Target, a bacterial TfoX C-terminal domain-containing protein: MRDKSAHLGSCIEKETAMLNIGPTSRTWLAEVGIATVEDLRRAGVVTVWRMVKERQPKATLNLLWGLEGAATGRDWRAIDTARKAELKQAALRM

Starting nanobody, numbered sequentially along the chain: QVQLVESGGGVVQAGGSLRLSCAASGSDSIIVRWAWYRQAPGNVRRLVAAIFSDIPLTNYEDSVRGRFTISRDNAENTVSLQMNSLKPEDTAIYYCNVFLYDLVEGRYRRSWGQGTQVTVSS

Predicted structure:
């Protein structure tokens, strides 16, 4: 059984830009243990946002949109209103 | 409330090894992620390693990758950090941390241990 998610993710995902995620946000993700898009997908966008928010009160729902975009390979501006409402509800209920 | 008790710190020569342990006690919480952070004098507390409770996801700070190994035992509610090939720059207070869902309060929160000193002399 292969337990190399961090190493595999760092090698492969470094060749793939983390769409929608700027340098400050990437630092916040690293500080909670998320280095790559694959890490983000495995841990779940809402869970990751909650981990960041608990550590960084300045984190906003804009980050949540960015994480969803990165996880799905889409620009955050392309995420429709209904999907944003679903993500917001899930994040705030947690 | 979850209580975290760290152990295993101490003084060691460069090139040596230490194993840190952290036990979580308390009731009615679901631990999502274990982590070790460290804080050197004059610096901010920074992530060293993280391991998730229910998925095969671990991550390490670049400077410790290949030298440190984080592991968990869900049945014993513990996390460990095996630190090999220690260097003077690894000297810091090491803190156990959890991100959890508190079933009593119905919310996510974090919890910290009190810290354990690791000193690596050259």
């Amino acid at each position: 059984m292969r337990d190399k998610s961090a190493h595999l993710g760092s090698c492969i995902e470094k060749e793939t830009a983390m769409l929608n995620i700027g340098p400050t946000s990437r630092t916040w993700l690293a500080e909670v243990g998320i280095a790559t898009v694959e890490d983000l997908r495995r841990a779940g966008v809402v869970t990751v946002w909650r981990m960041v928010k608990e550590r960084q009160p300045k984190a906003t729902l804009n980050l949540l949109w960015g994480l969803e975009g990165a996880a799905t390979g889409r620009d955050w501006r392309a995420i429709d209103t209904a999907r944003k409402a679903e993500l917001k509800q899930a994040a705030l209920r947690m | 409330q979850v209580q975290l008790v760290e152990s295993g710190g101490g003084v060691v020569q460069a090139g040596g090894s230490l194993r840190l342990s952290c036990a979580a006690s308390g009731s009615d919480s679901i631990i999502v992620r274990w982590a070790w952070y460290r804080q050197a004098p004059g610096n901010v507390r920074r992530l060293v390693a993280a391991i998730f409770s229910d998925i095969p996801l671990t991550n390490y700070e670049d400077s410790v990758r290949g030298r440190f190994t984080i592991s968990r035992d869900n049945a014993e509610n513990t996390v460990s950090l095996q630190m090999n090939s220690l260097k003077p720059e690894d000297t810091a207070i090491y803190y156990c941390n959890v991100f959890l869902y508190d079933l009593v309060e119905g919310r996510y929160r974090r919890s910290w241990g009190q810290g354990t000193q690791v000193t690596v002399s050259s």

The site is mostly helical. It spans target residues A30 to R55, including the G33–A35 loop, with H7 and M94 nearby. The nanobody meets it with all three CDR loops and framework residues Y37, R46 and L47. Every structure and binding effect here is a computed estimate, not a measurement.

Each variant is compared with the baseline, the best design so far, and all substitutions are in the binder.

Q: R33 in CDR1 rests on target M51 and hydrogen-bonds to the backbone of target V32. What does R33→Q do?

A: The modelled interaction gets much stronger, and this becomes the baseline. Glutamine keeps both contacts. Binder Y108 gains a hydrogen bond to target R50, and binder R110 trades its backbone bond to target E54 for a salt bridge. Shedding a positive charge probably suits a surface carrying R50 and R55.

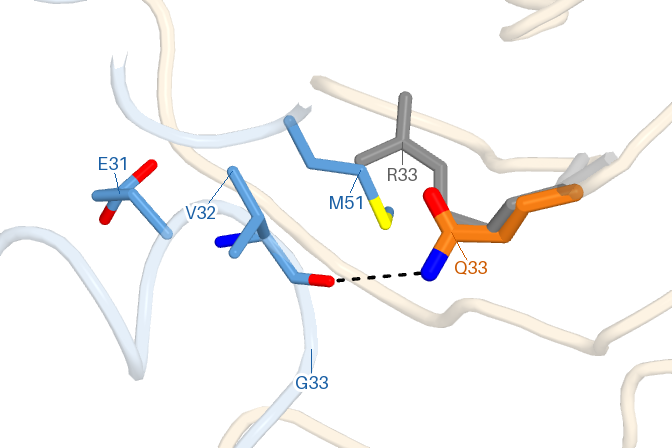
R33→Q near target V32 and M51, with the old side chain gray, the new one orange and target residues blue. Only one of the repeated predictions is pictured each time, with dashes for its possible hydrogen bonds; some don't hold up in repeat predictions, and the text doesn't count them.

Q: R110 in CDR3 lies along target E54 and R55, pairing with the first but sharing the second's charge. How does R110→I fare?

A: It is predicted to bind far worse, with no reliable placement on the target. Short, branched isoleucine probably cannot span this patch or replace arginine's polar contacts.

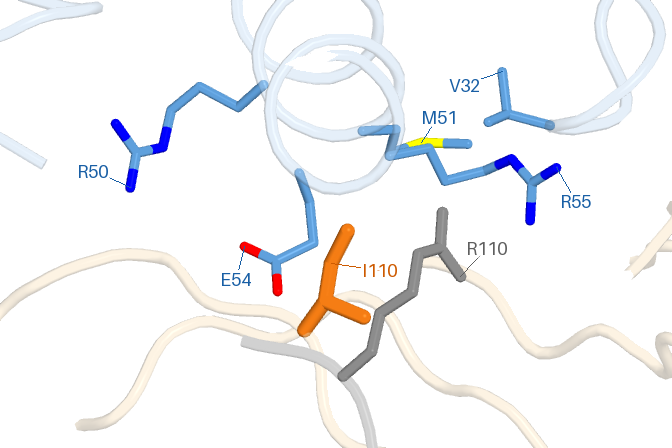
R110→I beside target M51, E54 and R55.

Q: L57 in CDR2 touches target D39. In CDR3, G106 grazes target M94, while Y108 contacts R50 and M94. What follows from L57→I, G106→D and Y108→F?

A: Together they are predicted to boost binding, and all three enter the baseline. I57 also reaches target R42, D106 brushes target R93 and M94, and F108 keeps its packing without the hydrogen bond to R50. Binder R110 now bonds to target M51's backbone, and framework W112 meets target R55. Broader packing may explain the gain, though no substitution can claim it alone.

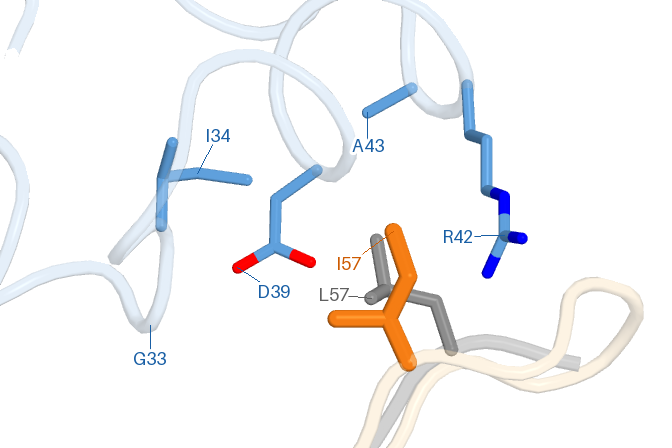
L57→I near target D39 and R42.

Q: N59 in CDR2 hydrogen-bonds to target D39 and the G33 backbone. What if N59→D joins I57→L, D106→Q and F108→R, at positions facing target D39, R42, R50, R93 and M94?

A: The modelled interaction gets much weaker, and the pose becomes uncertain. Repulsion is plausible twice over: aspartate would face target D39, and arginine target R50.

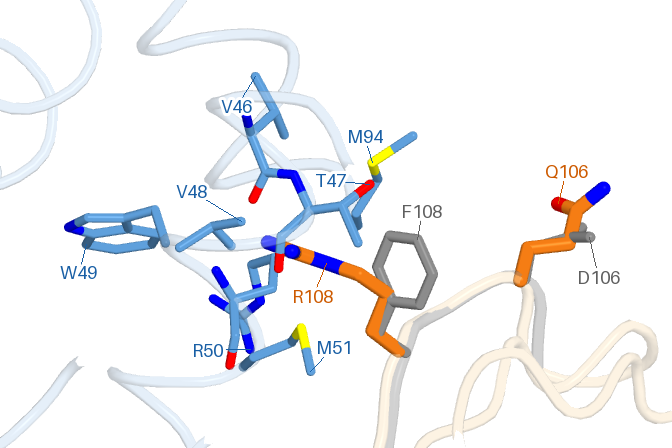
F108→R and D106→Q overlaid on the baseline pose, near target R50 and M94.

Q: In CDR3, F99 covers target R50 and M51, and R107 skims M94. How do F99→Y and R107→Q work with I57→F, by target D39 and R42, and R110→K, by E54?

A: Predicted binding drops sharply, leaving no dependable pose. Larger side chains at 57 and 99 might crowd the helices, but the cause is unresolved.

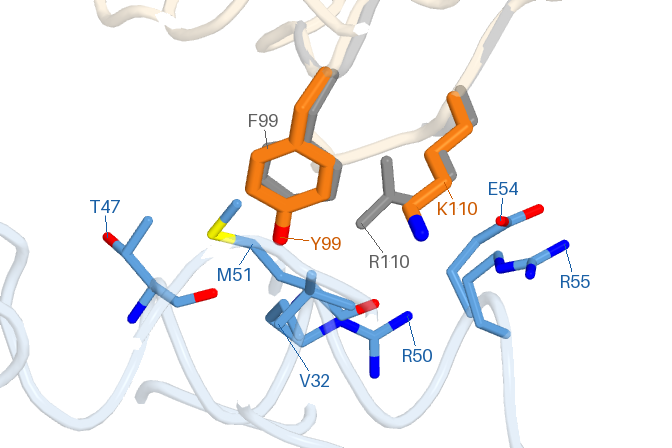
F99→Y and R110→K overlaid on the baseline pose, near target R50, M51 and E54.

Q: Binder D54 and E105 have no lasting contacts, while R110 engages target M51, E54 and R55. What about D54→T, E105→L and R110→W?

A: The modelled interaction holds about level, so the baseline stays. T54 and L105 make no lasting contacts either. W110 loses the salt bridge, keeps the M51 backbone bond and covers target V32, M51, E54 and R55. Binder Y37 and N97 gain bonds to R55, while L47 leaves target E31 and I55 leaves R42. Gains and losses seem to cancel.

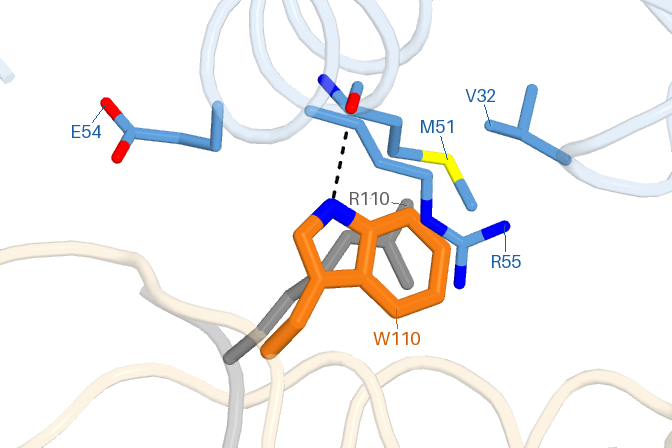
R110→W among target V32, M51, E54 and R55.

Q: N59 links target G33 and D39, while D106 and R107 lightly touch target M94. What comes of N59→H, D106→Y and R107→I?

A: This variant is predicted to bind much worse and finds no convincing pose. Histidine may not reproduce asparagine's hydrogen-bond geometry, although the CDR3 changes could also matter.

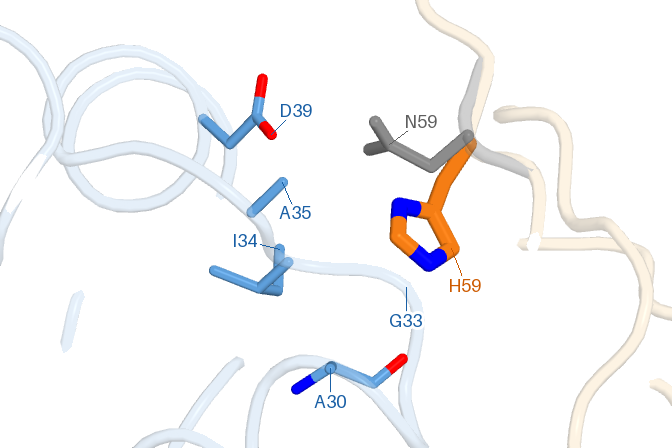
N59→H overlaid on the baseline pose, near target G33 and D39.

Q: F52 in CDR2 sits against target I34, A43 and M51. Suppose F52→N comes with Q33→L, by target V32, I57→T, by D39, and D106→E, by R93?

A: The set is predicted to diminish binding greatly, with no trustworthy placement. Asparagine is a poor match for a nonpolar patch, and leucine's side chain cannot hydrogen-bond to target V32. Either could contribute.

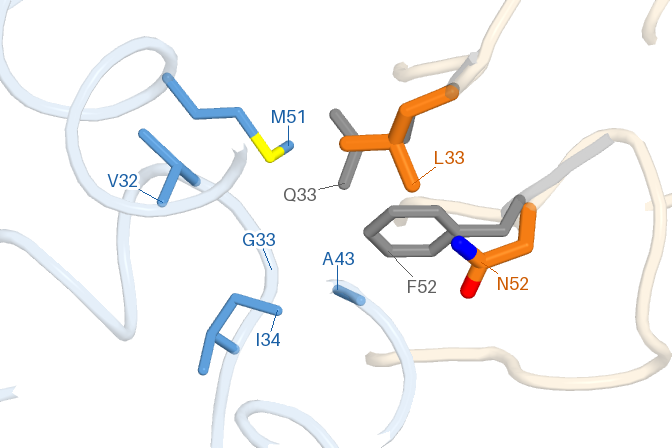
F52→N and Q33→L overlaid on the baseline pose, near target V32, I34 and M51.

Q: F52 and F99 share target M51, while I57 and N59 share target D39. What happens with F52→L, I57→S, N59→R and F99→L?

A: The modelled interaction becomes far weaker and its geometry unclear. Both rings around M51 are gone, which may leave too little packing, and arginine may be too long for position 59.

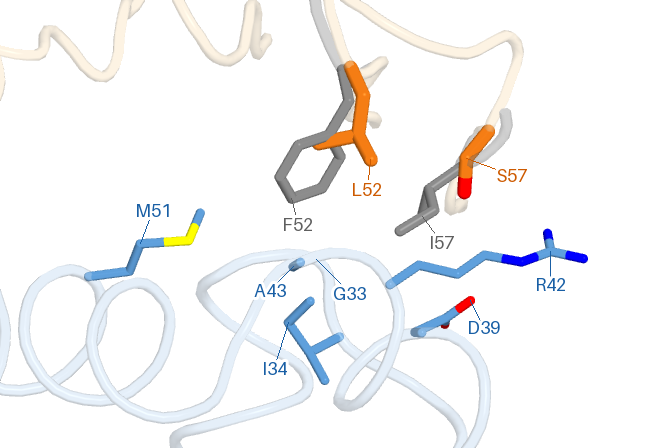
F52→L and I57→S overlaid on the baseline pose, near target I34, D39 and M51.

Q: I55 in CDR2 touches target R42 and A43, and F99, F108 and R110 line target R50 to R55. How do I55→L, F99→L, F108→I and R110→K compare?

A: They are predicted to bind far worse, without a settled pose. These swaps preserve hydrophobicity or charge, so shape may be the problem, perhaps the loss of flat rings against target R50.

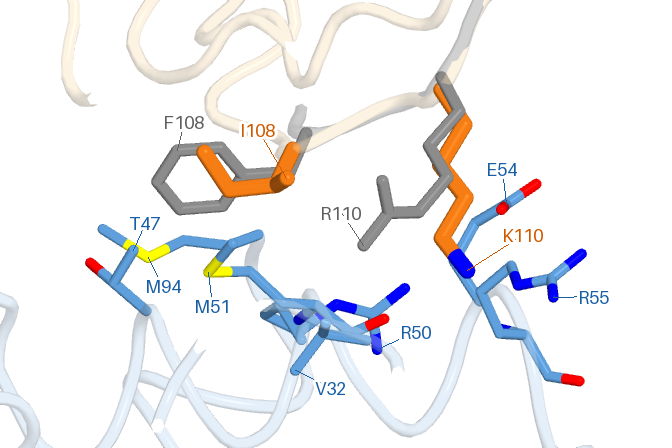
F108→I and R110→K overlaid on the baseline pose, near target R50, E54 and M94.

Q: Take I57→Y, facing target D39 and R42, D106→E and F108→V, both near M94, and R110→Y, along E54 and R55. What is the effect?

A: The modelled interaction gets weaker. Y57 hydrogen-bonds to target D39, Y110 to M51 and R55, and binder Y37 to R55. V108 adds target E54, and E106 only brushes R93. However, binder L47 leaves target E31 and I55 leaves A43. The contacts do not clearly explain the decline, but extra hydrogen bonds evidently guarantee no gain.

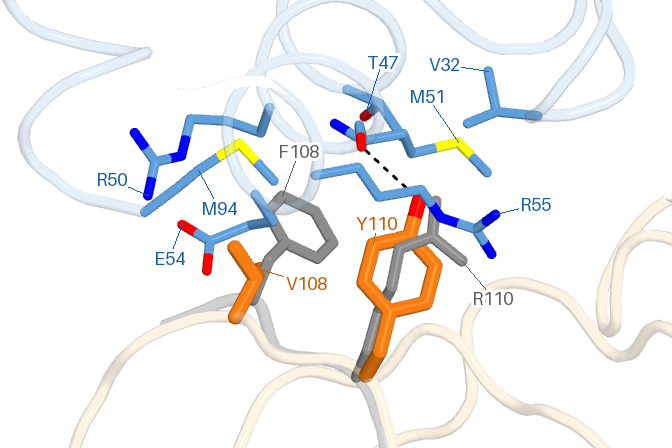
R110→Y and F108→V near target R50, E54, R55 and M94.

Q: Binder V32 in CDR1 grazes target T47, Q33 and F52 meet target M51, and D106 skims R93. What do V32→L, Q33→Y, F52→L and D106→N do?

A: Predicted binding is much poorer, and no pose is secure. A bulky ring at 33 and a smaller residue at 52 may disturb the fit around M51.

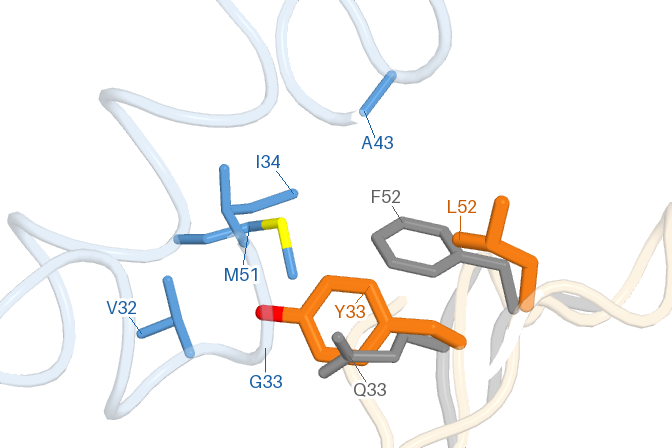
F52→L and Q33→Y overlaid on the baseline pose, near target V32, I34 and M51.

Q: R110 bonds to target M51's backbone and pairs with E54. What does R110→W do alone?

A: Predicted binding is essentially unchanged, and the baseline remains. Tryptophan again covers target V32, M51, E54 and R55 and keeps the backbone bond. Binder Y37 and N97 bond to R55, while L47 leaves target E31 and N59 stops packing on G33. A broad ring with an NH donor can apparently stand in for the salt bridge.

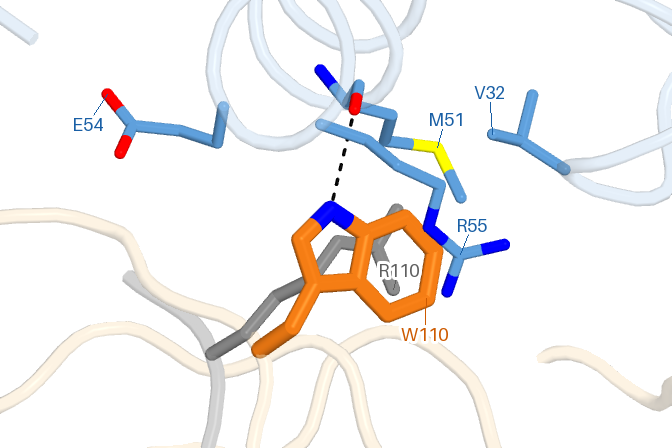
R110→W against target V32, M51, E54 and R55.

Q: P56 in CDR2 brushes target R42, I57 contacts D39 and R42, and R110 pairs with E54. How about P56→Y, I57→N and R110→K?

A: The variant is predicted to bind worse. It docks differently, with K110 pairing with target D39 and neither Y56 nor N57 in steady contact. Lost CDR2 packing may contribute to the move.

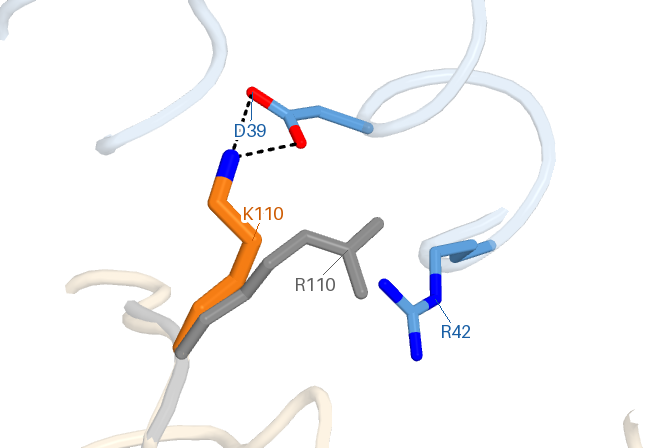
R110→K near target D39 and R42, with the baseline binder overlaid on the variant's pose.

Q: I55 and I57 share target R42, and F99 covers target R50 and M51. What results from I55→T, I57→R and F99→A?

A: The modelled interaction gets far weaker, with no reliable pose. Alanine removes most of the packing at 99, and R57 would bring a positive charge near target R42. Both are plausible costs.

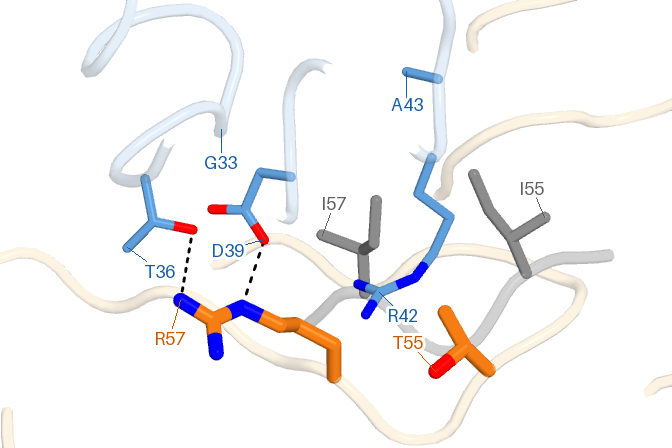
I57→R and I55→T near target D39, R42 and A43.

Q: F52 and I55 both touch target A43, and R110 lies along E54 and R55. What do F52→T, I55→M and R110→M bring?

A: They are predicted to diminish binding severely. In a different pose, M110 rests on target R42, T52 only grazes it, and M55 has no stable partner. Changing two central contacts together probably undermines the original arrangement.

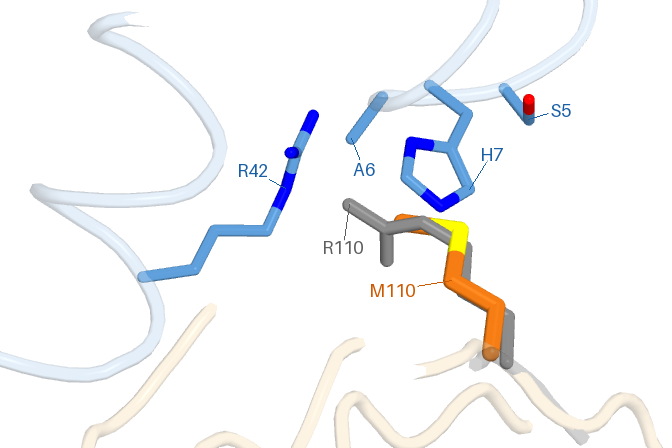
R110→M near target H7 and R42, with the baseline binder overlaid on the variant's pose.

Q: D28 in CDR1 and S53 in CDR2 lack steady contacts, I55 touches target R42 and A43, and R110 pairs with E54. What of D28→T, S53→T, I55→V and R110→W?

A: This variant is predicted to bind better, and all four join the baseline. Neither threonine makes steady contact. V55 keeps target R42, binder P56 settles against it, and I57 reaches target A43. W110 spreads as before and binder Y37 bonds to target R55, while L47 leaves E31 and N59 stops packing on G33. Since R110→W alone was neutral, the gain seems to need at least one companion, perhaps valine letting CDR2 sit closer.

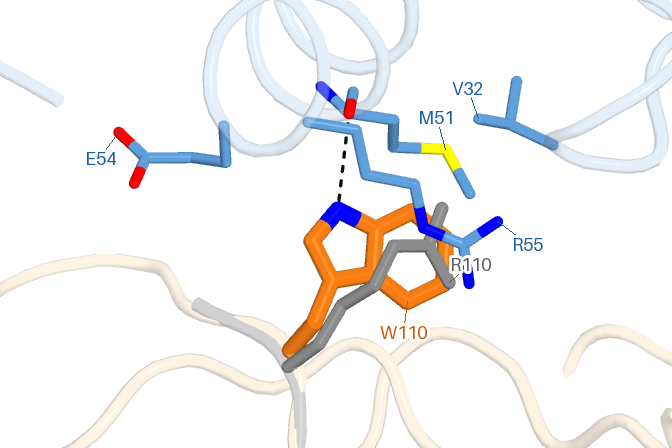
R110→W beside target V32, M51, E54 and R55, with the preceding binder overlaid on the variant's pose.

Q: P56, I57 and N59 together contact target G33, D39, R42 and A43, and F108 meets R50 and M94. How do P56→D, I57→V, N59→D and F108→Y fare?

A: Predicted binding falls steeply, and the placement is unreliable. Tyrosine at 108 was tolerated earlier, so suspicion falls on CDR2, where two new acids approach target D39.

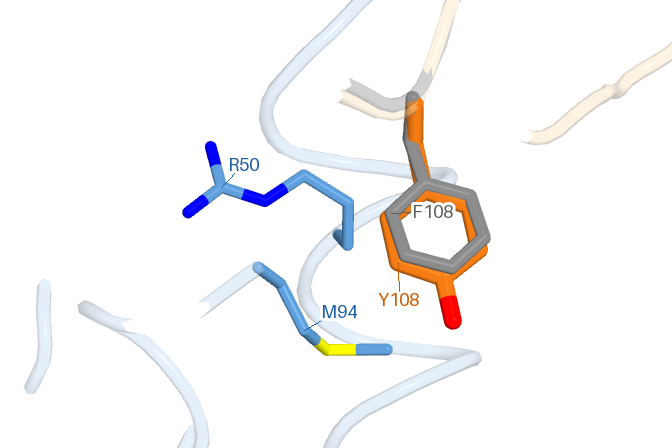
F108→Y overlaid on the baseline pose, near target R50 and M94.

Q: P56 contacts target R42, F99 covers R50, M51 and E54, and W110 spans V32 to R55. What follows from P56→S, F99→M and W110→N?

A: The modelled interaction gets much weaker. The pose shifts: S56 keeps only a backbone bond to target R42, M99 touches only M51, and N110 just bonds to R55. Binder Q33, F52 and V55 also lose packing. The two large rings probably helped seat the whole interface.

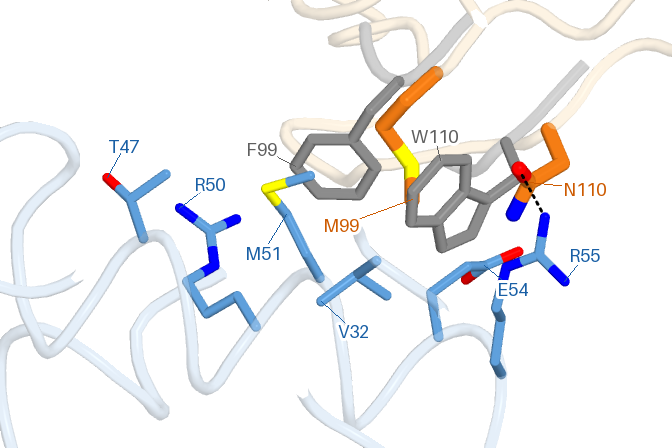
W110→N and F99→M near target R50, M51, E54 and R55.

The best design carries D28→T, R33→Q, S53→T, I55→V, L57→I, G106→D, Y108→F and R110→W. It has a confidently modelled interface and is predicted to bind far better than the start.

Its sequence: QVQLVESGGGVVQAGGSLRLSCAASGSTSIIVQWAWYRQAPGNVRRLVAAIFTDVPITNYEDSVRGRFTISRDNAENTVSLQMNSLKPEDTAIYYCNVFLYDLVEDRFRWSWGQGTQVTVSS

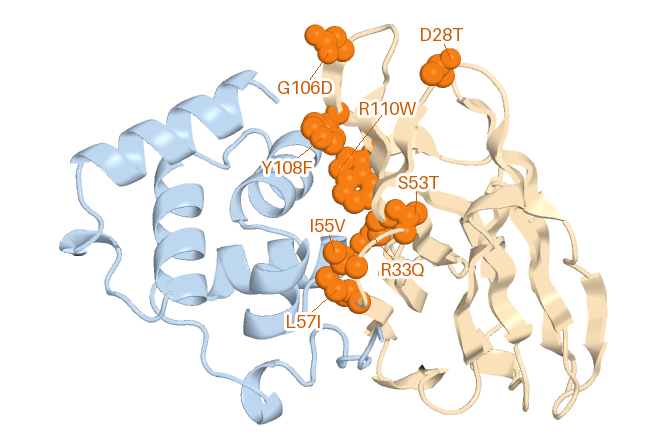
The final complex, with the target pale blue, the binder pale orange and side chains changed from the start as orange spheres.

For this target, the predictions favor surrounding M51 with neutral glutamine at binder position 33, the clearest single gain, and phenylalanines at 52 and 99. They favor a ring at 108 against target R50 and M94, and tryptophan or arginine at 110, bonding to M51's backbone and lying along E54 and R55. Binder Y37, N97 and W112 further engage R55. Along target D39, R42 and A43, compact nonpolar V55, P56 and I57 do well, with N59 hydrogen-bonding to G33 and D39.

The predictions disfavor isoleucine at 110. More tentatively, since these changes came in groups, they argue against removing the central rings, replacing N59, or putting acids near target D39 and extra positive charge near R42 or R50.